# Reading a Minibinder Interface on Maltose O-acetyltransferase

The target is maltose O-acetyltransferase from Eubacteriales: MKLQNKIWHVGWIIKKFFYKLIYGNKIDIPQSVTFRSGFKVLLEENANIVIGERVFFNNGCSMTAMNRITIGKNSIFGENVKIYDHNHVFKKIPMAIAEQGFKIGTVSIGDNCWIGSNVILLKGANIGNNCVVAAGSIVDYDVPDNCILKRNGKIEKIVVDD

The first template is an 89-residue minibinder: SDESEEVAEQFRDRLDEMVKNGELSPESAELLFEKFQEAKKALENGDFEELAKLQLAVNKVLAKEPISLESREELFSLMFEMQDILEAQ

Structures and binding changes alike are computed here; none of them is measured in a lab.

## W114 and the end of helix 4

What happens if helix 4 of the binder takes two replacements at once, M79Q and E87M? In the template, M79 packs against the target's W114, while E87 forms a salt bridge with the target's R151. Computed binding goes down sharply, and the template stays as it is. The model no longer settles on a reliable placement for the pair, so there are no new contacts to read. One plausible factor is that Q79 offers W114 a more polar surface than methionine does, but the two replacements are not separated.

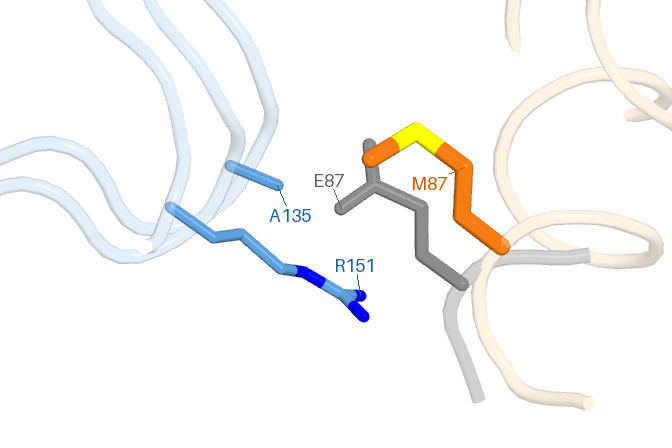
Close-up of E87M, with the old side chain in gray, the new one in orange and the target's A135 and R151 in blue. The close-ups each come from a single predicted structure, whose polar contacts are dashed; the text counts only contacts that most of the models share.

Can an aromatic ring stand in for a hydrogen-bonding side chain? The next step pairs Q55F in helix 3 with E87L in helix 4. The side chain of Q55 hydrogen-bonds to the backbone of the target's N74, C113 and W114 and packs on I76 and W114; E87 again holds R151. Predicted binding is unchanged, so the template is kept. F55 now lies against I76, N112, C113 and W114, and L87 rests on R151. Packing by the ring probably makes up for the lost hydrogen bonds.

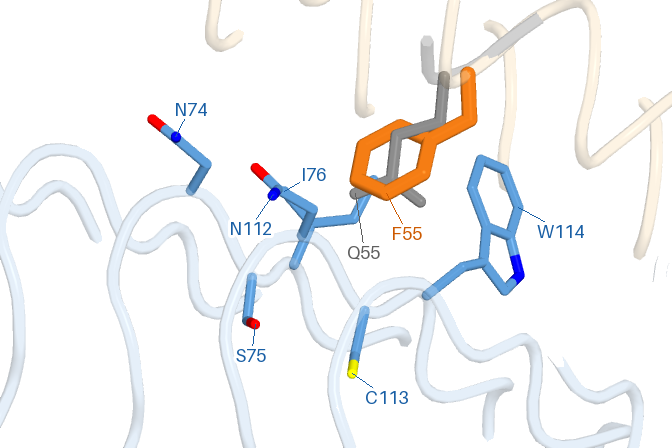
Close-up of Q55F beside the target's N74, S75, I76, N112, C113 and W114.

## The face of helix 4 over W8 and F56

How much does the binder's E74 matter? It packs on the target's W8, and E74S swaps it for a much smaller side chain. In silico, the replacement proves harmless but brings no gain, and the template stands. S74 has no lasting contact with the target, and nearby R72 loses its hydrogen bond to the backbone of S32. The touch on W8 seems to contribute little.

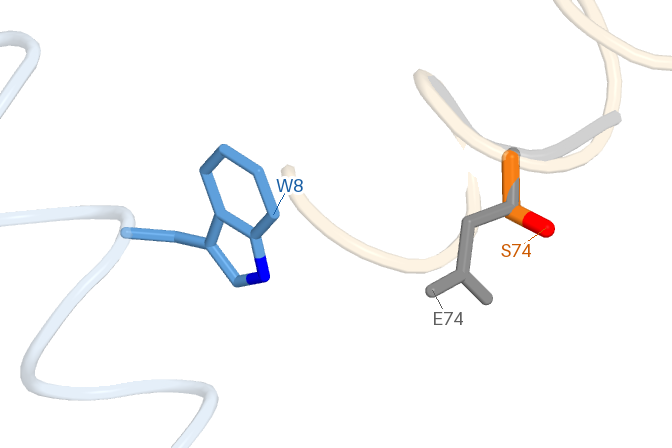
Close-up of E74S near the target's W8.

Does a hydroxyl group disturb F76, which packs on the target's F56 and I76? The replacement is F76Y. Its predicted effect is neutral, and the template does not change. Y76 keeps both contacts, although the binder shifts in the model and the binder's E49 ends up near the target's E156, a like charge. The preserved aromatic ring likely explains the tolerance.

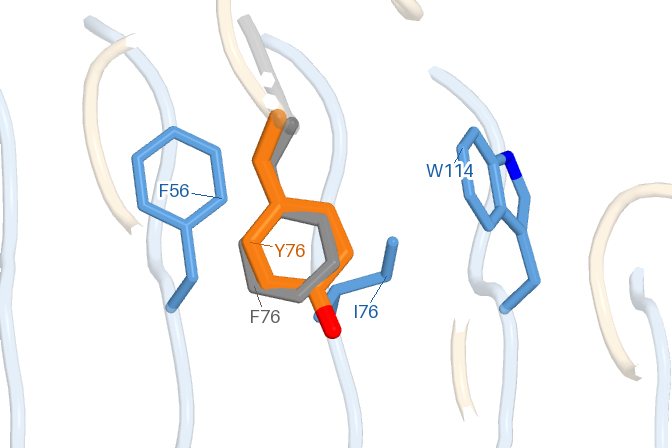
Close-up of F76Y with the target's F56, I76 and W114.

What if K60F in helix 3 is combined with E74K in helix 4? K60 hydrogen-bonds through its side chain to the backbone of the target's D162, and E74 sits on W8. This pair is predicted to be strongly harmful, and the template is retained. Neither F60 nor K74 finds a steady partner, and F48 gives up its contacts with the target's A134 and I148. Losing the W8 contact is harmless in E74S, so it cannot account for the drop alone; the contacts leave the main cause open.

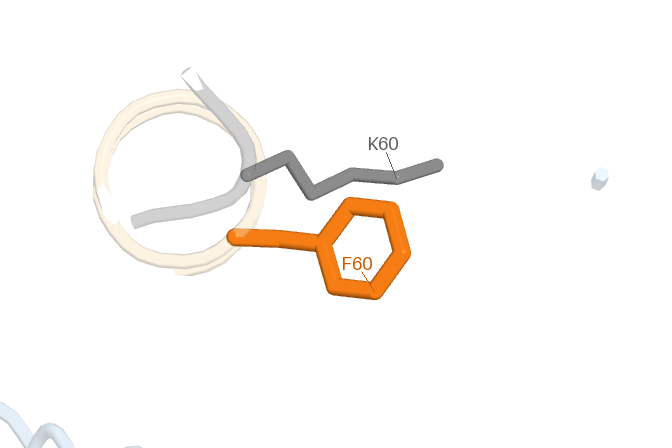
Close-up of K60F, with the old binder laid onto the new pose; no target residue is close enough to be drawn.

Now consider E73G and Q83M, both in helix 4. E73 packs on the target's W12, T34, R36 and F56 and forms a salt bridge with R36; Q83 packs on W114 and hydrogen-bonds to it. Can the interface spare those side chains? The variant greatly underperforms the template in silico and is set aside. G73 only grazes F56, while M83 still packs on W114 but without the hydrogen bond. Glycine has no side chain with which to cover the patch around W12 and F56, which may be part of the cost.

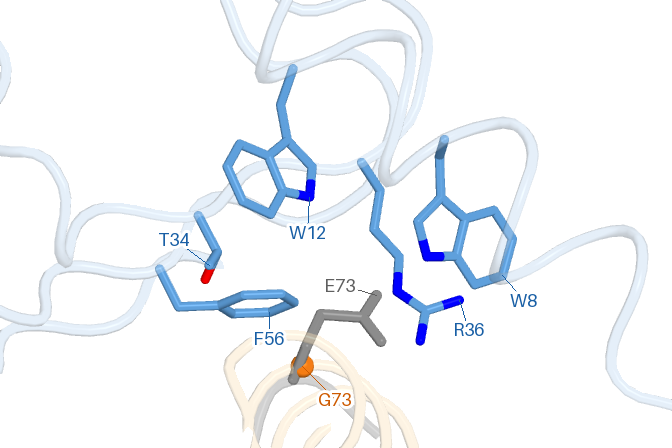
Close-up of E73G facing the target's W8, W12, T34, R36 and F56.

Would a longer side chain at A52 and a shorter one at F76 balance out? A52 in helix 3 packs on the target's I158, and F76 covers F56 and I76. The step makes A52M and F76S together. Predicted binding is heavily reduced, leaving the template in place. With no dependable placement in the model, new contacts cannot be described. Serine lacks the aromatic ring that F76Y preserves, a likely handicap, though A52M may share the blame.

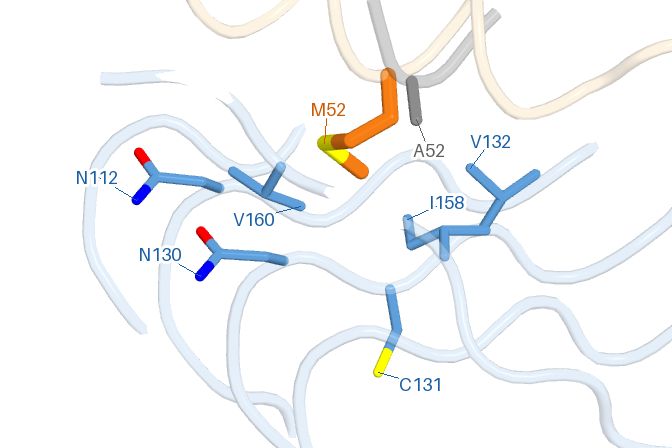
Close-up of A52M near the target's N112, N130, C131, V132, I158 and V160.

Is helix 4 better off with leucines at two charged positions? R72 hydrogen-bonds to the backbone of the target's S32 and packs on R54 despite the like charge; E74 touches W8. The replacements are R72L and E74L. Their predicted effect is negative, and the template carries on unaltered. L72 has no lasting contact, and L74 merely grazes the target's R36. Leucine cannot supply arginine's hydrogen bond, which may contribute to the loss.

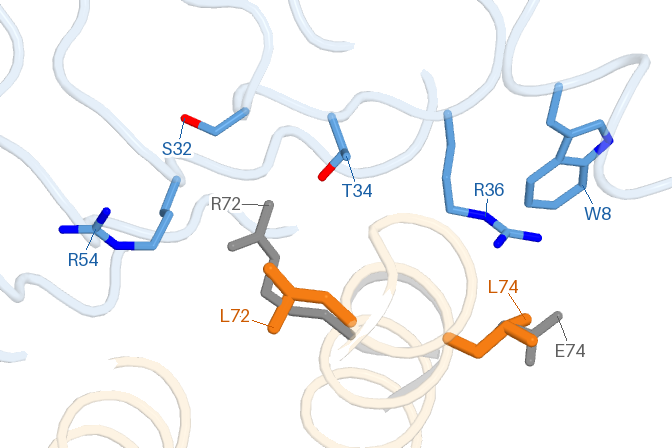
Close-up of R72L and E74L with the target's W8, S32, T34, R36 and R54.

## Helix 3 against W114, V132 and I148

Leucine and methionine are both nonpolar, so does L51M make any difference? L51 packs on the target's W114. Computed binding goes down, and the template keeps its leucine. M51 still packs on W114, but neighboring L54 loses that same residue and F48 loses A134. The contact at position 51 survives, so it does not explain the result.

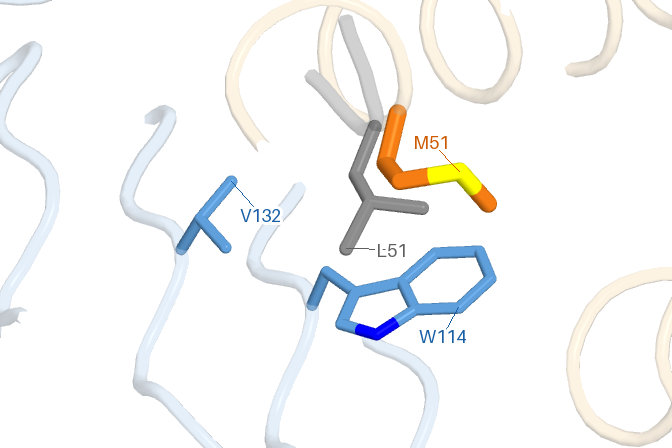
Close-up of L51M beside the target's W114 and V132.

What does one hydroxyl do at F48, whose ring packs on the target's V132, A134 and I148? The replacement is F48Y. Predicted binding is improved, and the design with Y48 becomes the template. The new side chain holds all three contacts, and R72 is no longer listed close to the like-charged R54. Tyrosine keeps the aromatic packing, but no new hydrogen bond appears, so the source of the gain is unclear.

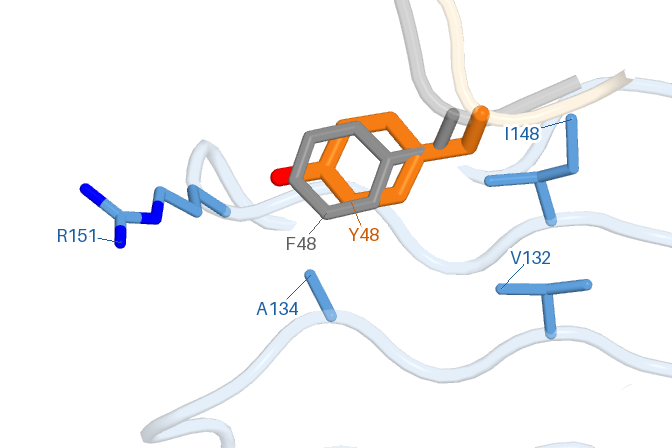
Close-up of F48Y with the target's V132, A134, I148 and R151.

## The polar edge from K2 to S117

Can changes at two separate edges work together? N21W lies in helix 1, where N21 just grazes the target's K2. D84N lies in helix 4, where D84 hydrogen-bonds to S117 but sits near E79, a like charge. The pair outperforms the template in silico and is carried forward. W21 packs on K2, N84 keeps the bond to S117, and E74 gains a salt bridge with R36. Removing the negative charge near E79 is a plausible benefit, but the gain cannot be divided between the two.

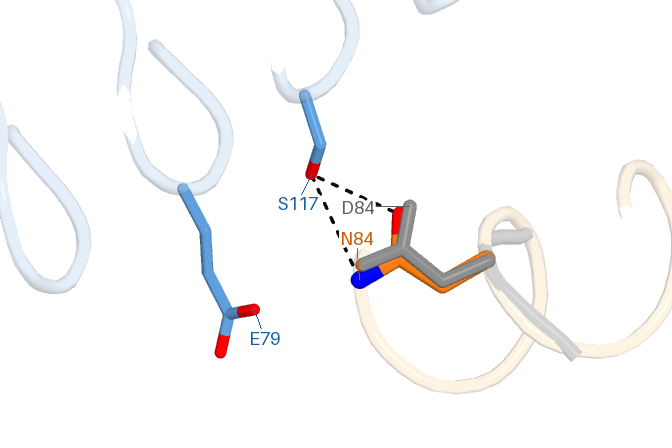
Close-up of D84N near the target's E79 and S117.

Does E49 need its charge, and F76 its phenyl ring? In helix 3, E49 packs on the target's I158 and hydrogen-bonds to the backbone of V159; F76 still lies on F56 and I76. The step tries E49Q with F76H. Computed binding holds level, so the template is not updated. Q49 bonds to E156 and to the backbone of K157 and V159, while H76 keeps both of the old contacts. The shared aromatic character of histidine and phenylalanine may help here.

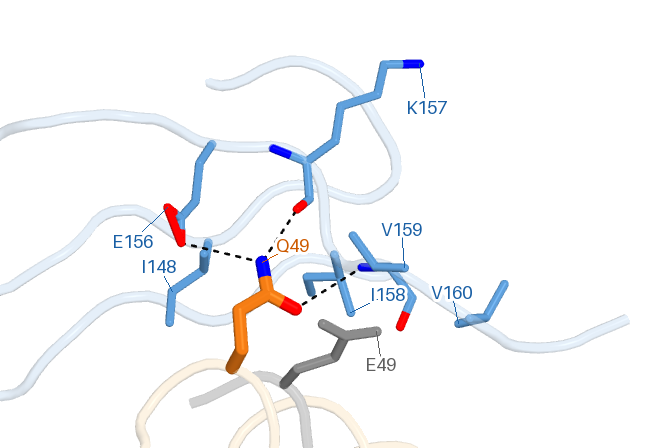
Close-up of E49Q with the target's I148, E156, K157, I158, V159 and V160.

## Helices 3 and 4 together

How far can the packing be trimmed? Four replacements arrive together: L51A, L69M, R72K and F76N. L51 packs on the target's W114, L69 on W12 and T34, and F76 on F56 and I76; R72 packs on R54 and hydrogen-bonds to T34 and the backbone of S32. The set is predicted to be very harmful, and the template remains. Its placement is too uncertain to yield contacts. Less nonpolar surface at positions 51 and 76 is a reasonable suspect, but no single change can be blamed.

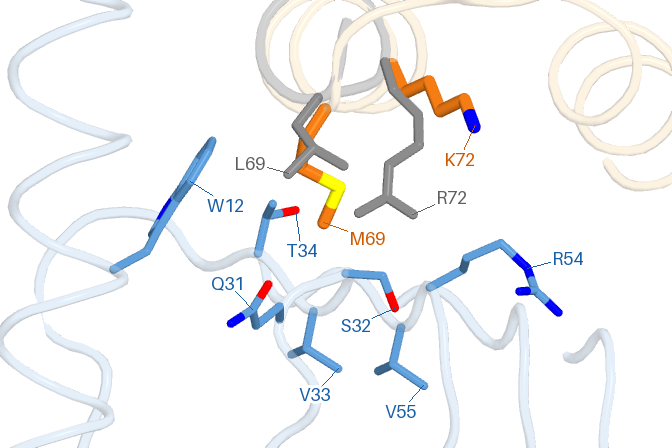
Close-up of L69M and R72K, with the variant laid onto the earlier design's pose, near the target's W12, Q31, S32, V33, T34, R54 and V55.

What about a set that both adds and removes nonpolar surface: E49Q, N59L, L69D and E73A? E49 contacts I158 and the backbone of V159, N59 grazes N74 and N112, and L69 packs on W12 and T34. E73 packs on W8, W12, R36 and F56, with a salt bridge to R36. The predicted effect is positive, and all four enter the template. The binder shifts: L59 packs on I76, N112 and W114, D69 on S32, and A73 on W12, T34 and F56. Q49 packs on I158 and bonds to the backbone of K157, while A52 gains V132, I148 and I158. Leucine's nonpolar match to I76 and W114 may help, but the credit stays shared.

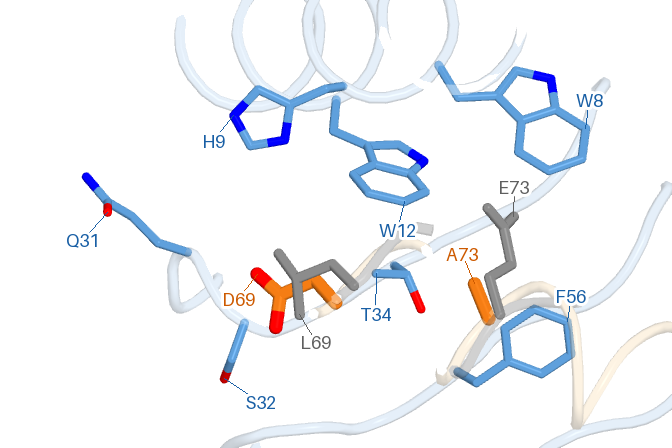
Close-up of E73A and L69D with the target's W8, H9, W12, Q31, S32, T34 and F56.

## W114 and the pocket around F80

Does Q55, now packing only on the target's W114, tolerate a negative charge? The replacement is Q55E. It is predicted to be harmless, with no improvement to carry forward. E55 still packs on W114, and K53 picks up I158. The retained packing probably matters more than the charge.

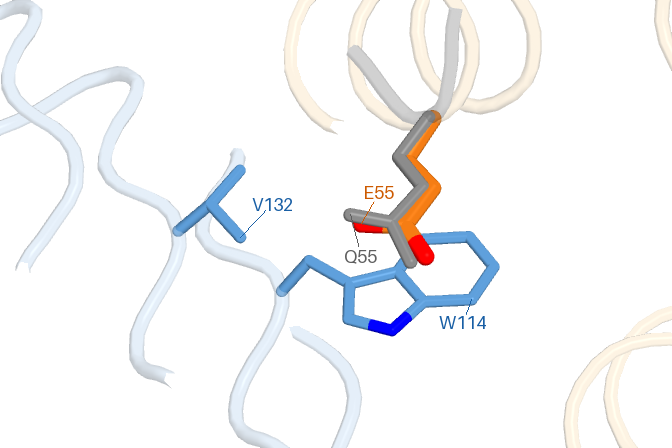
Close-up of Q55E near the target's W114 and V132.

Can lysine take over from F80, which packs on the target's F56, I76, F77, G78 and W114? F80K is paired with E17Q in helix 1, where E17 forms a salt bridge with K2. Predicted binding is reduced by a large margin, and the template is unchanged. K80 turns to E79 and S117, Q17 has no steady contact, and N84 loses its bond to S117. A charged side chain is likely a poor substitute for a ring in this nonpolar pocket, though E17Q may add to the loss.

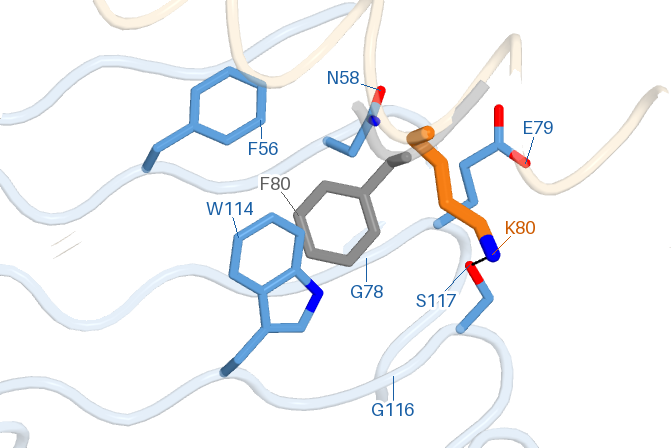
Close-up of F80K with the target's F56, N58, G78, E79, W114, G116 and S117.

The overall best design is therefore the template with N21W, F48Y, E49Q, N59L, L69D, E73A and D84N, predicted to bind far better than the start: SDESEEVAEQFRDRLDEMVKWGELSPESAELLFEKFQEAKKALENGDYQELAKLQLAVLKVLAKEPISDESRAELFSLMFEMQNILEAQ

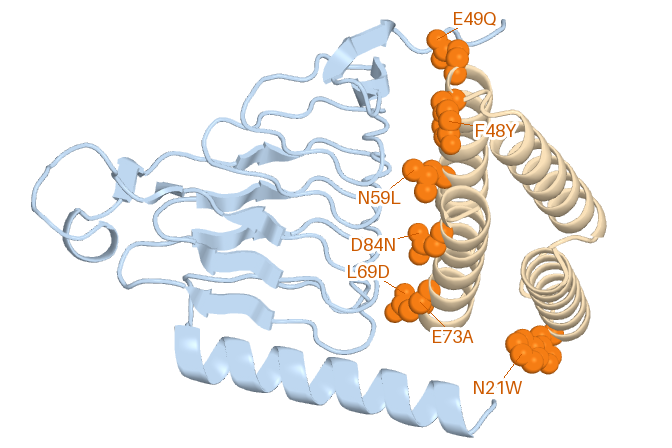
The whole final complex, with the target in pale blue, the binder in pale orange and the side chains that differ from the start as orange spheres.

## What this target wants from a binder

The predictions favor a nonpolar core over the target's F56, I76 and W114. The binder's F80, F76, M79, L51 and L59 serve it. An aromatic side chain suits position 76, where tyrosine and histidine are tolerated; serine and asparagine appear only in failing combinations. Leucine is preferred to methionine at 51, while 55 accepts glutamine, phenylalanine or glutamate.

Near V132, I148 and I158, small A52 fits well, and tyrosine is favored at 48, although its contacts are not prominent in the final model. Around S32, T34 and R54, arginine at 72 looks worth keeping. Position 73 works with glutamate or, in the final set, alanine, so its salt bridge is not essential; glycine is a risk.

At the edges, the predictions favor E17 facing K2 and an uncharged N84 bonding to S117 near E79. The things to avoid are a charge in the F80 pocket, lost aromatic cover at 76, and polar replacements facing W114 at 79. Several of these warnings come from paired changes, so they remain provisional.